The target is a STAS/SEC14 domain-containing protein from Cytophagales. Its site centres on a helix bearing both hydrophobic and acidic side chains, with loops alongside.

Target sequence: MKKFTLHADKYLEAIYDERLNLVELYWKEATKEMTEAEYRMIVTDIVDLMNRKYQEGVWSSPNWLLDNRDFRFVMSPKLQEWQAKYVFTKTTKTVTQKCAVVMSADFITQFTIEQTFEEHQFTHFRTKYFTDLQQANEWLQE

Starting three-helix minibinder: HRTKKEKKEFMDMILKEFPILLEKSYLENDEEARKEARKEFKKVMEEMPDYTEEEVQEFKKKMNKIYEKAIEKIKERNRRKKN

The predicted pose of the binder on its target:
């Protein structure tokens, strides 16, 4: 079973693990300097690629690991709304997917993420927050 | 519009209340505390543009210290549960 690099730059390493049917996002500290336009572009590229592979029948609807320990980008309310709408438009609603979030070390960053997920009612995602990457991976494999 | 004194009082109130709300929300899974924490966080984010950069950075530093303590308590509880 293969791992595929979905995106790799100074802000993010994103991997699809075919064996686990898992998208892994490893966010980096450079995100403290990331613009909203850069964030929007990265999210669009990943979501569009995953949706395209799903529509082609090559990949299944995946679970998600968000390693936000070094994530420092704080989204505006408008960007939060855009992301929620864009992800909802581009994902299937018939399969419940797990989303494991390893919590950011920055309070404002973390609470903004939690507010985004809770206010936009991502009902097809079952989201849990972890302080430890190993625990997140264990939960994703249950 | 808040005066300088009222701005300080608001931030001081948040710093006093938030540790309690975070512990209840994360450690006790207290839904009412979680709702209150989200409401207070929204107020903080709405008010933050009215503060100077220096005031914001000092608040963030203090909040991150409180947050780190809450995270350590969660990690300790999780270690105990594995046994």
């Amino acid at each position: 079973m293969k791992k595929f690099t979905l995106h790799a730059d100074k802000y993010l390493e994103a991997i699809y693990d075919e064996r686990l049917n898992l998208v892994e996002l490893y966010w980096k500290e450079a995100t403290k300097e990331m613009t909203e336009a850069e964030y929007r572009m990265i999210v669009t590229d990943i979501v569009d690629l995953m949706n395209r592979k799903y529509q082609e029948g090559v990949w299944s609807s995946p679970n998600w690991l968000l390693d936000n320990r070094d994530f420092r980008f704080v989204m505006s309310p408008k960007l939060q709304e855009w992301q929620a709408k864009y992800v909802f438009t581009k994902t299937t609603k018939t399969v419940t997917q797990k989303c494991a979030v390893v919590m950011s070390a920055d309070f404002i960053t973390q609470f903004t993420i939690e507010q985004t997920f809770e206010e936009h009612q991502f009902t097809h995602f079952r989201t849990k927050y972890f302080t430890d990457l190993q625990q997140a991976n264990e939960w994703l494999q249950e | 519009h808040r005066t300088k004194k009222e701005k300080k009082e608001f931030m001081d109130m948040i710093l006093k209340e938030f540790p309690i709300l975070l512990e209840k929300s994360y450690l006790e899974n207290d839904e009412e505390a979680r709702k209150e924490a989200r409401k207070e966080f929204k107020k903080v984010m709405e008010e933050m543009p009215d503060y100077t950069e220096e005031e914001v950075q000092e608040f963030k530093k203090k909040m991150n210290k409180i947050y780190e303590k809450a995270i350590e308590k969660i990690k300790e509880r999780n270690r105990r549960k594995k046994n």

All structures and effects on binding are computed estimates, untested by experiment. Residues numbered above 100 belong to the target, and the rest to the binder unless marked otherwise. Each step is compared with the best design so far, and swaps carry forward only where stated.

## Step 1

Tyr67 lies against Met103 and Ala105 through Phe107, touches Gln110 and hydrogen-bonds to Ser104's backbone; His1 makes no lasting contact. Are p.His1Asn and p.Tyr67Leu likely to hurt the interaction?

Yes, they are predicted to hurt it. Leucine reaches only Ala105 and Phe107, so losing the ring and its hydrogen bond probably matters.

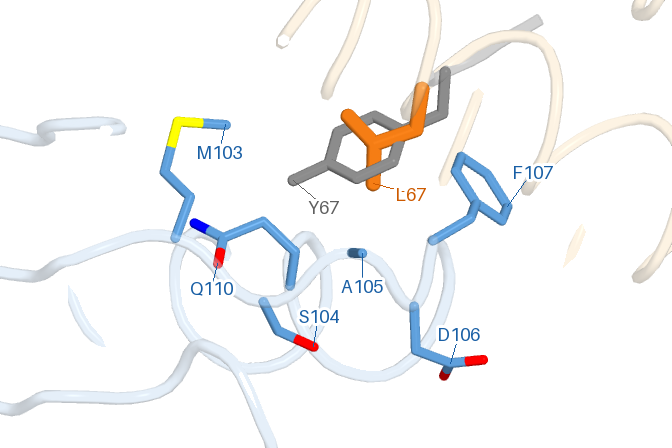
The p.Tyr67Leu swap (old gray, new orange) beside target Ser104, Ala105 and Phe107 (blue). Only one of the repeated predictions is pictured each time, with dashes for its possible hydrogen bonds; a bond that most other predictions lack is treated as absent in the text.

## Step 2

On helix 2, Ala37 touches Phe111 and Lys42 grazes Gln115. Do p.Ala37Gln and p.Lys42Arg weaken or strengthen the grip?

They weaken the modelled grip. Arg42 pairs with Glu119, but Phe18 and Leu22 lose Phe111, suggesting that the larger glutamine disturbs nearby packing.

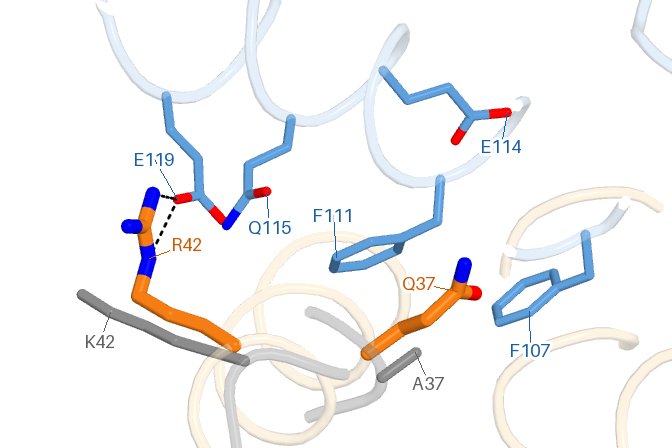
Swaps p.Ala37Gln and p.Lys42Arg with target Phe111, Gln115 and Glu119.

## Step 3

On helix 3, Tyr67 bonds to Ser104, and Ile71 touches Met103 and Thr131. Is binding impaired by p.Tyr67Phe and p.Ile71Val?

Yes, predicted binding is impaired. Phenylalanine keeps the packing but lacks the bonding hydroxyl, and the shorter valine loses Met103. Either loss could be responsible.

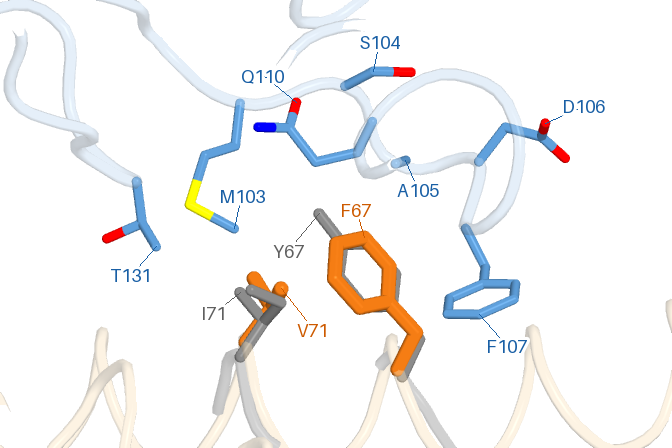
Swaps p.Tyr67Phe and p.Ile71Val with target Met103, Ser104 and Thr131.

## Step 4

Phe18, on helix 1, meets Phe107 and Phe111; Val44 has no stable target contact. Are p.Phe18Met and p.Val44Leu likely to hurt?

No, they are expected to help, and both are kept. Met18 touches only Phe107, and Leu44 stays off the target. The contacts do not explain the gain.

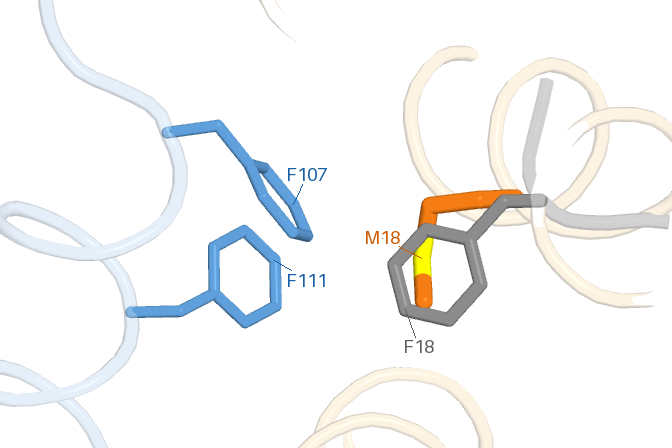
The p.Phe18Met swap beside target Phe107 and Phe111.

## Step 5

Leu22 rests on Phe111 and Met45 on Ile108, while Lys82 brushes Gln135. Do p.Leu22Ser, p.Met45Asp and p.Lys82Asp loosen or tighten the grip?

They greatly loosen the predicted grip. No reliable bound arrangement emerges. Serine and aspartate probably make poor covers for hydrophobic side chains, though no swap is isolated.

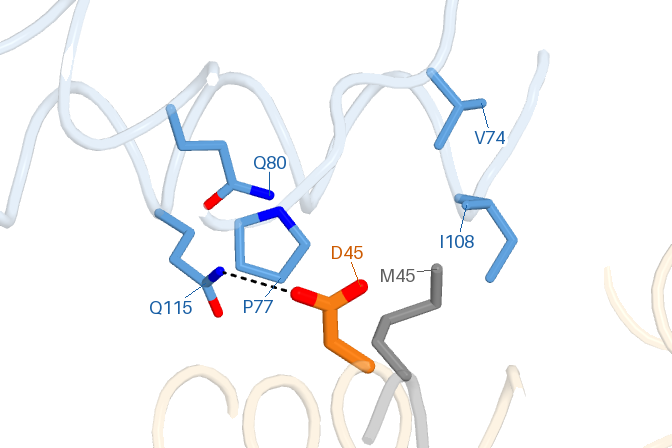
The p.Met45Asp swap with target Val74, Ile108 and Gln115.

## Step 6

Tyr26 hydrogen-bonds to Glu114, and Asn64 to Asp106 and Phe107's backbone. Phe41 nestles among Phe107, Ile108, Phe111, Thr112 and Gln115. Is binding impaired by p.Tyr26Phe, p.Phe41Trp and p.Asn64Lys?

Yes, severely, in the prediction. The binder cannot be placed with confidence. Tryptophan may be too bulky, and the other swaps may sacrifice hydrogen bonds.

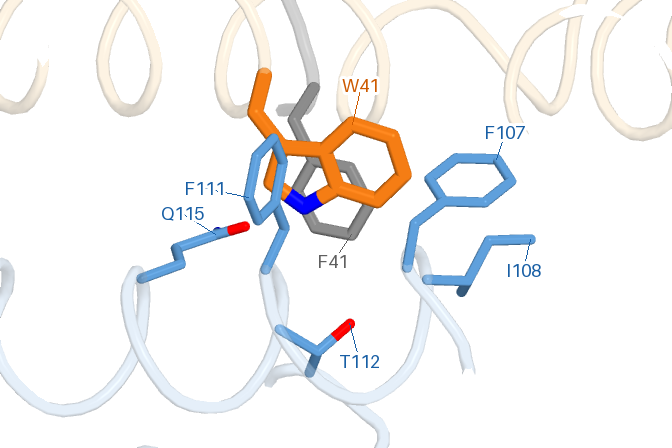
The p.Phe41Trp swap among target Phe107, Ile108 and Phe111.

## Step 7

Late in helix 3, Lys75 leans on Thr131 and Lys82 skims Gln135. Would p.Lys75Val and p.Lys82Asn hurt the interaction?

Yes, they are expected to. Val75 scarcely reaches Thr131, and Asn82 holds no contact. Lysine's length may be useful here.

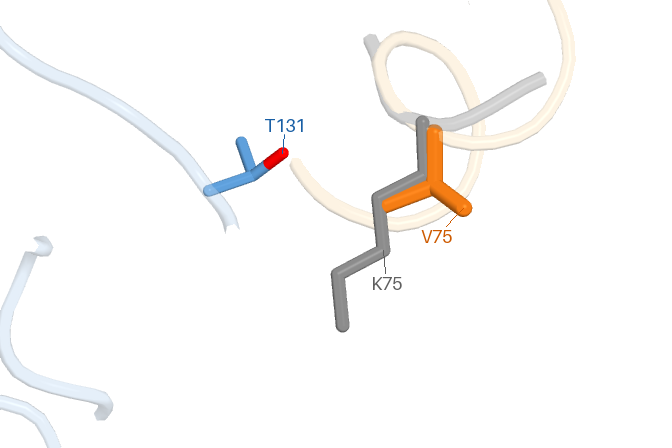
The p.Lys75Val swap beside target Thr131.

## Step 8

Ala37 and Arg38 touch Phe111, and Arg38 forms salt bridges with Glu114 and Glu118. Do p.Ala37Glu and p.Arg38Glu weaken or strengthen the grip?

They sharply weaken the computed grip. Glu37 still meets Phe111, but the bridges vanish. The target's glutamates probably repel the added negative charges.

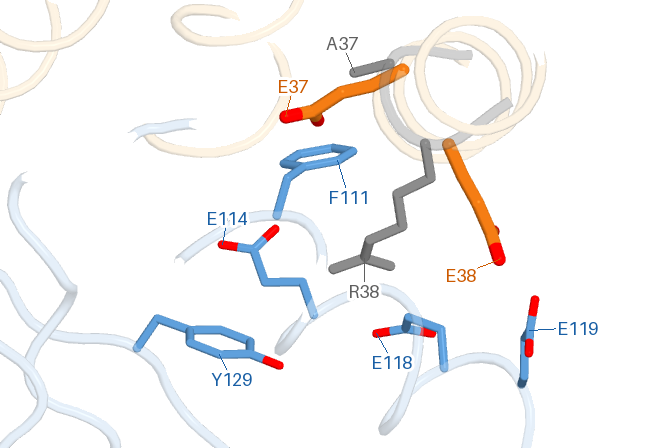
Swaps p.Ala37Glu and p.Arg38Glu with target Phe111, Glu114 and Glu118.

## Step 9

Met45 covers Ile108, and Lys75 contacts Thr131. Is binding impaired by p.Met45Leu and p.Lys75Tyr?

Yes, modelled binding is greatly impaired. Both replacements make only glancing contacts, and Asn78 loses its hydrogen bond to Gln135, although Lys82 pairs with Glu138. Flexible, unbranched side chains may fit these spots better.

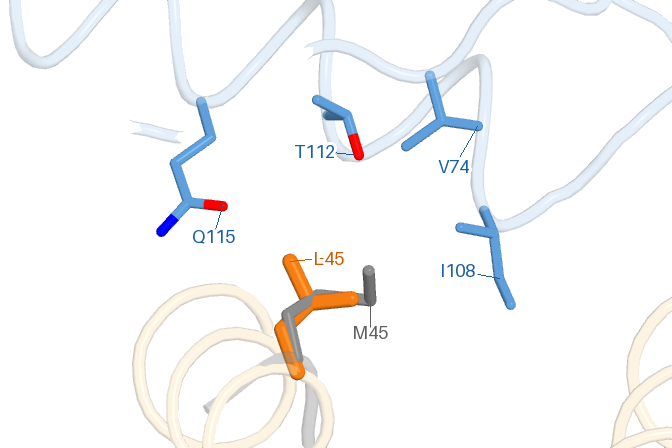
The p.Met45Leu swap with target Ile108, Thr112 and Gln115.

## Step 10

Arg38 touches Phe111 and pairs with Glu114 and Glu118; Glu47 has no regular target partner. Are p.Arg38Val and p.Glu47Lys likely to hurt?

No, they are predicted to help, and both carry forward. Val38 fits against Phe111, Glu114, Gln115 and Glu118, while Arg34 takes over the Glu118 bridge. Compact packing may suffice at 38, and Lys47 may suit the acidic target from a distance.

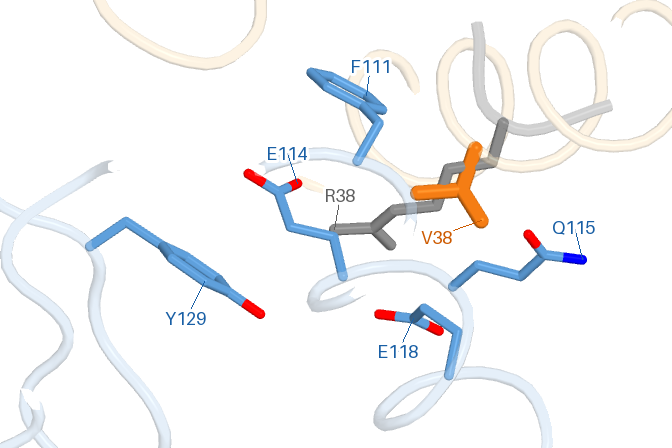
The p.Arg38Val swap with target Phe111, Glu114, Gln115 and Glu118.

## Step 11

Arg34 meets Glu118 and Tyr129, Phe41 sits on the central helix, and Ile71 spans Met103 and Thr131. Do p.Arg34Thr, p.Phe41Ile and p.Ile71Leu loosen or tighten the grip?

They loosen the predicted grip. Thr34 retains only Tyr129, Ile41 only Phe111, and Leu71 only Met103. The lost salt bridge and aromatic packing are plausible causes.

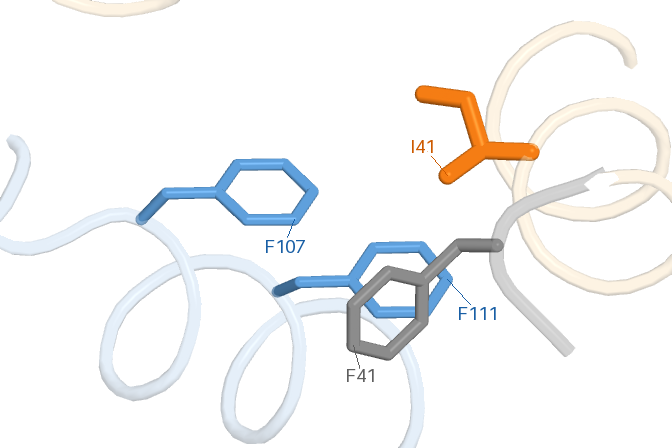
The p.Phe41Ile swap with target Phe107 and Phe111, the old binder laid onto the new pose.

## Step 12

Met18 touches Phe107, Tyr26 meets Met103 and bonds to Glu114, and Lys47 lacks lasting contact. Is binding impaired by p.Met18Phe, p.Tyr26Phe and p.Lys47Glu?

No, predicted binding is roughly preserved, and the best design so far stands. Phe18 regains Phe111, and Phe26 trades its hydrogen bond for contact with Tyr129 through Thr131, while Ala37, Lys42 and Met45 lose contacts. Gains and losses may cancel.

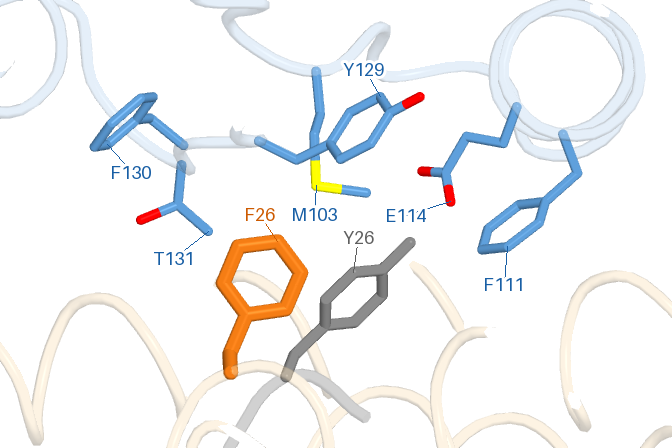
The p.Tyr26Phe swap with target Met103, Glu114 and Tyr129.

## Step 13

On helix 3, Met63 presses against Phe107 and Lys82 grazes Gln134. Would p.Met63His and p.Lys82Arg hurt the interaction?

Yes, they are expected to hurt it badly, leaving the binder's placement uncertain. Polar histidine beside Phe107 seems a likelier cause than the conservative swap at the edge.

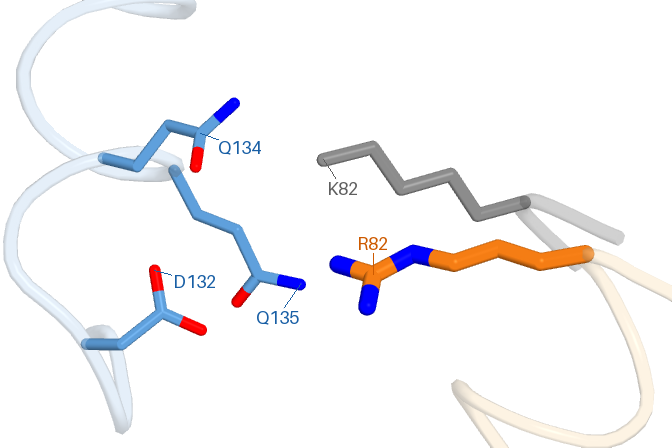
The p.Lys82Arg swap with target Asp132, Gln134 and Gln135.

## Step 14

Phe41 and Met63 both touch Phe107, while Asn64 bonds to its backbone and to Asp106. Do p.Phe41Met, p.Met63Phe and p.Asn64Val weaken or strengthen the grip?

They greatly weaken the modelled grip. All still touch Phe107, but Met41 misses Ile108, Thr112 and Gln115, and valine cannot make asparagine's hydrogen bonds. Hydrophobicity alone seems insufficient.

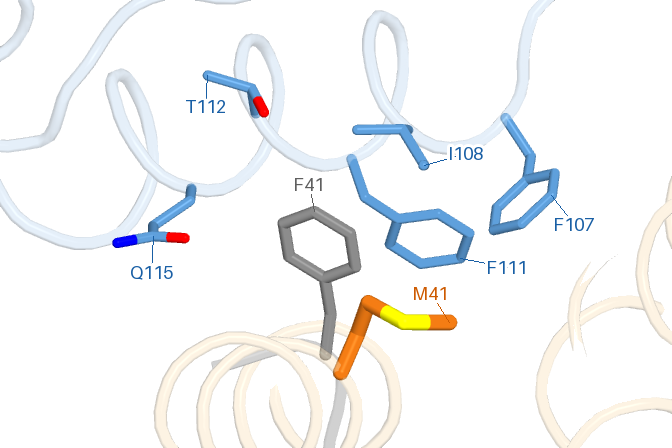
The p.Phe41Met swap among target Phe107, Ile108 and Phe111.

## Step 15

Tyr67 lines the loop around Ser104; Lys73 has no persistent contact. Is binding impaired by p.Tyr67Leu and p.Lys73Glu?

Yes, computed binding is impaired. Leucine again keeps only Ala105 and Phe107. Repeating the result of step 1 with a different companion swap strengthens the case for tyrosine.

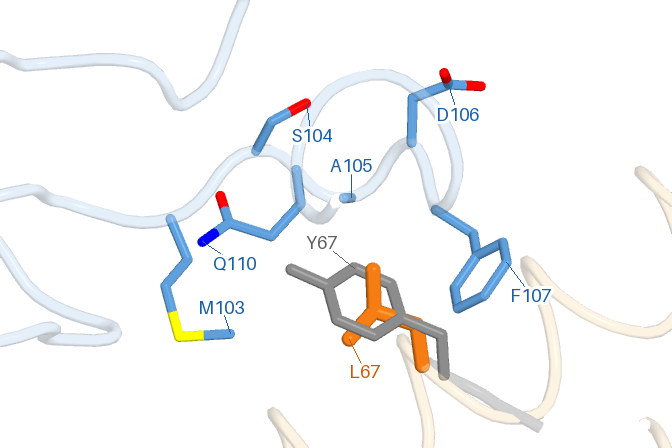
The p.Tyr67Leu swap with target Ser104, Ala105 and Phe107.

## Step 16

Ile71 touches Met103 and Thr131, Ile74 touches Thr131, and Gln57 has no steady partner. Are p.Gln57Glu, p.Ile71Leu and p.Ile74Gly likely to hurt?

No, they are predicted to help, and all are kept. Leu71 retains Met103, and Gly74 hardly meets Thr131. Tyr26 gives up its Glu114 bond and settles against Thr131, to which Asn78 now hydrogen-bonds. Removing bulk may let these neighbours approach, though no single swap can be credited.

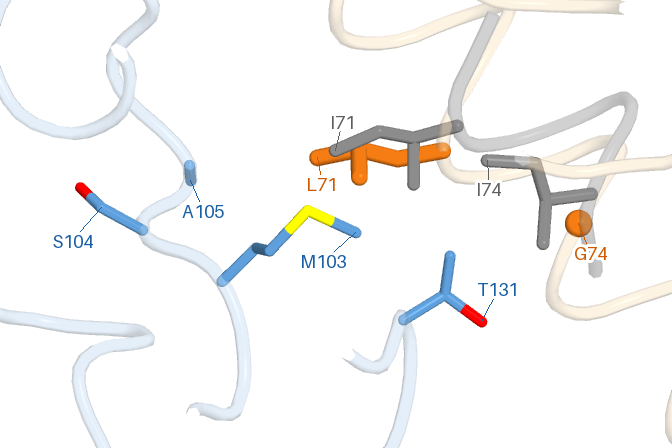
Swaps p.Ile71Leu and p.Ile74Gly with target Met103 and Thr131.

## Step 17

Arg34 pairs with Glu114 and Glu118, Phe41 covers the hydrophobic centre, and Tyr67 bonds to Ser104. Do p.Arg34Trp, p.Phe41Leu and p.Tyr67Phe loosen or tighten the grip?

They drastically loosen the predicted grip, and no dependable complex emerges. Removing a charge, a central ring and a hydroxyl together probably costs too much.

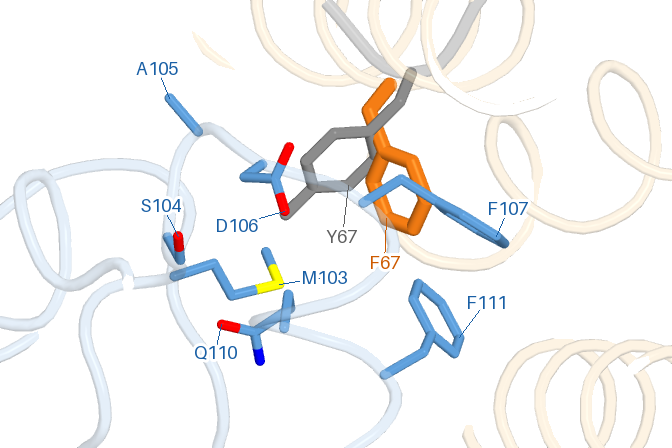
The p.Tyr67Phe swap with target Ser104, Asp106 and Phe107, the variant laid onto the earlier design's pose.

## The resulting design

The best design overall comes from step 16 and is predicted to bind far better than the start. It carries p.Phe18Met, p.Arg38Val, p.Val44Leu, p.Glu47Lys, p.Gln57Glu, p.Ile71Leu and p.Ile74Gly.

Final sequence: HRTKKEKKEFMDMILKEMPILLEKSYLENDEEARKEAVKEFKKLMEKMPDYTEEEVEEFKKKMNKIYEKALEKGKERNRRKKN

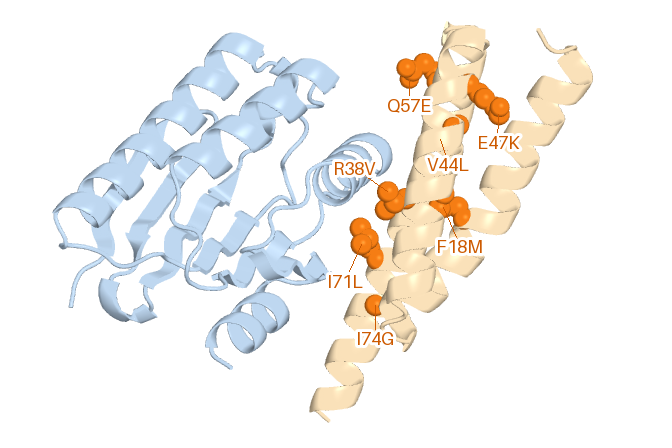
The final complex, with the target pale blue, the binder pale orange and changed side chains as orange spheres.

## What this target wants

The predictions favor a fitted hydrophobic cover for the target's Phe107, Ile108 and Phe111: binder Phe41 in the middle, Met18, Leu22 and Met63 around it, and compact Ala37 and Val38 alongside. At the adjoining loop, they favor hydrogen bonds from binder Asn64 and Tyr67, with Leu71 against target Met103. Positive Arg34 and Lys42 complement the target's glutamates. Near target Thr131, the favored combination is a ring at binder position 26, glycine at 74, lysine at 75 and asparagine at 78.

The predictions argue against acids at binder positions 37 and 38, polar replacements at 22, 45 and 63, and replacing Phe41, Asn64 or Tyr67. Because every step combines swaps, each single-position preference remains an inference.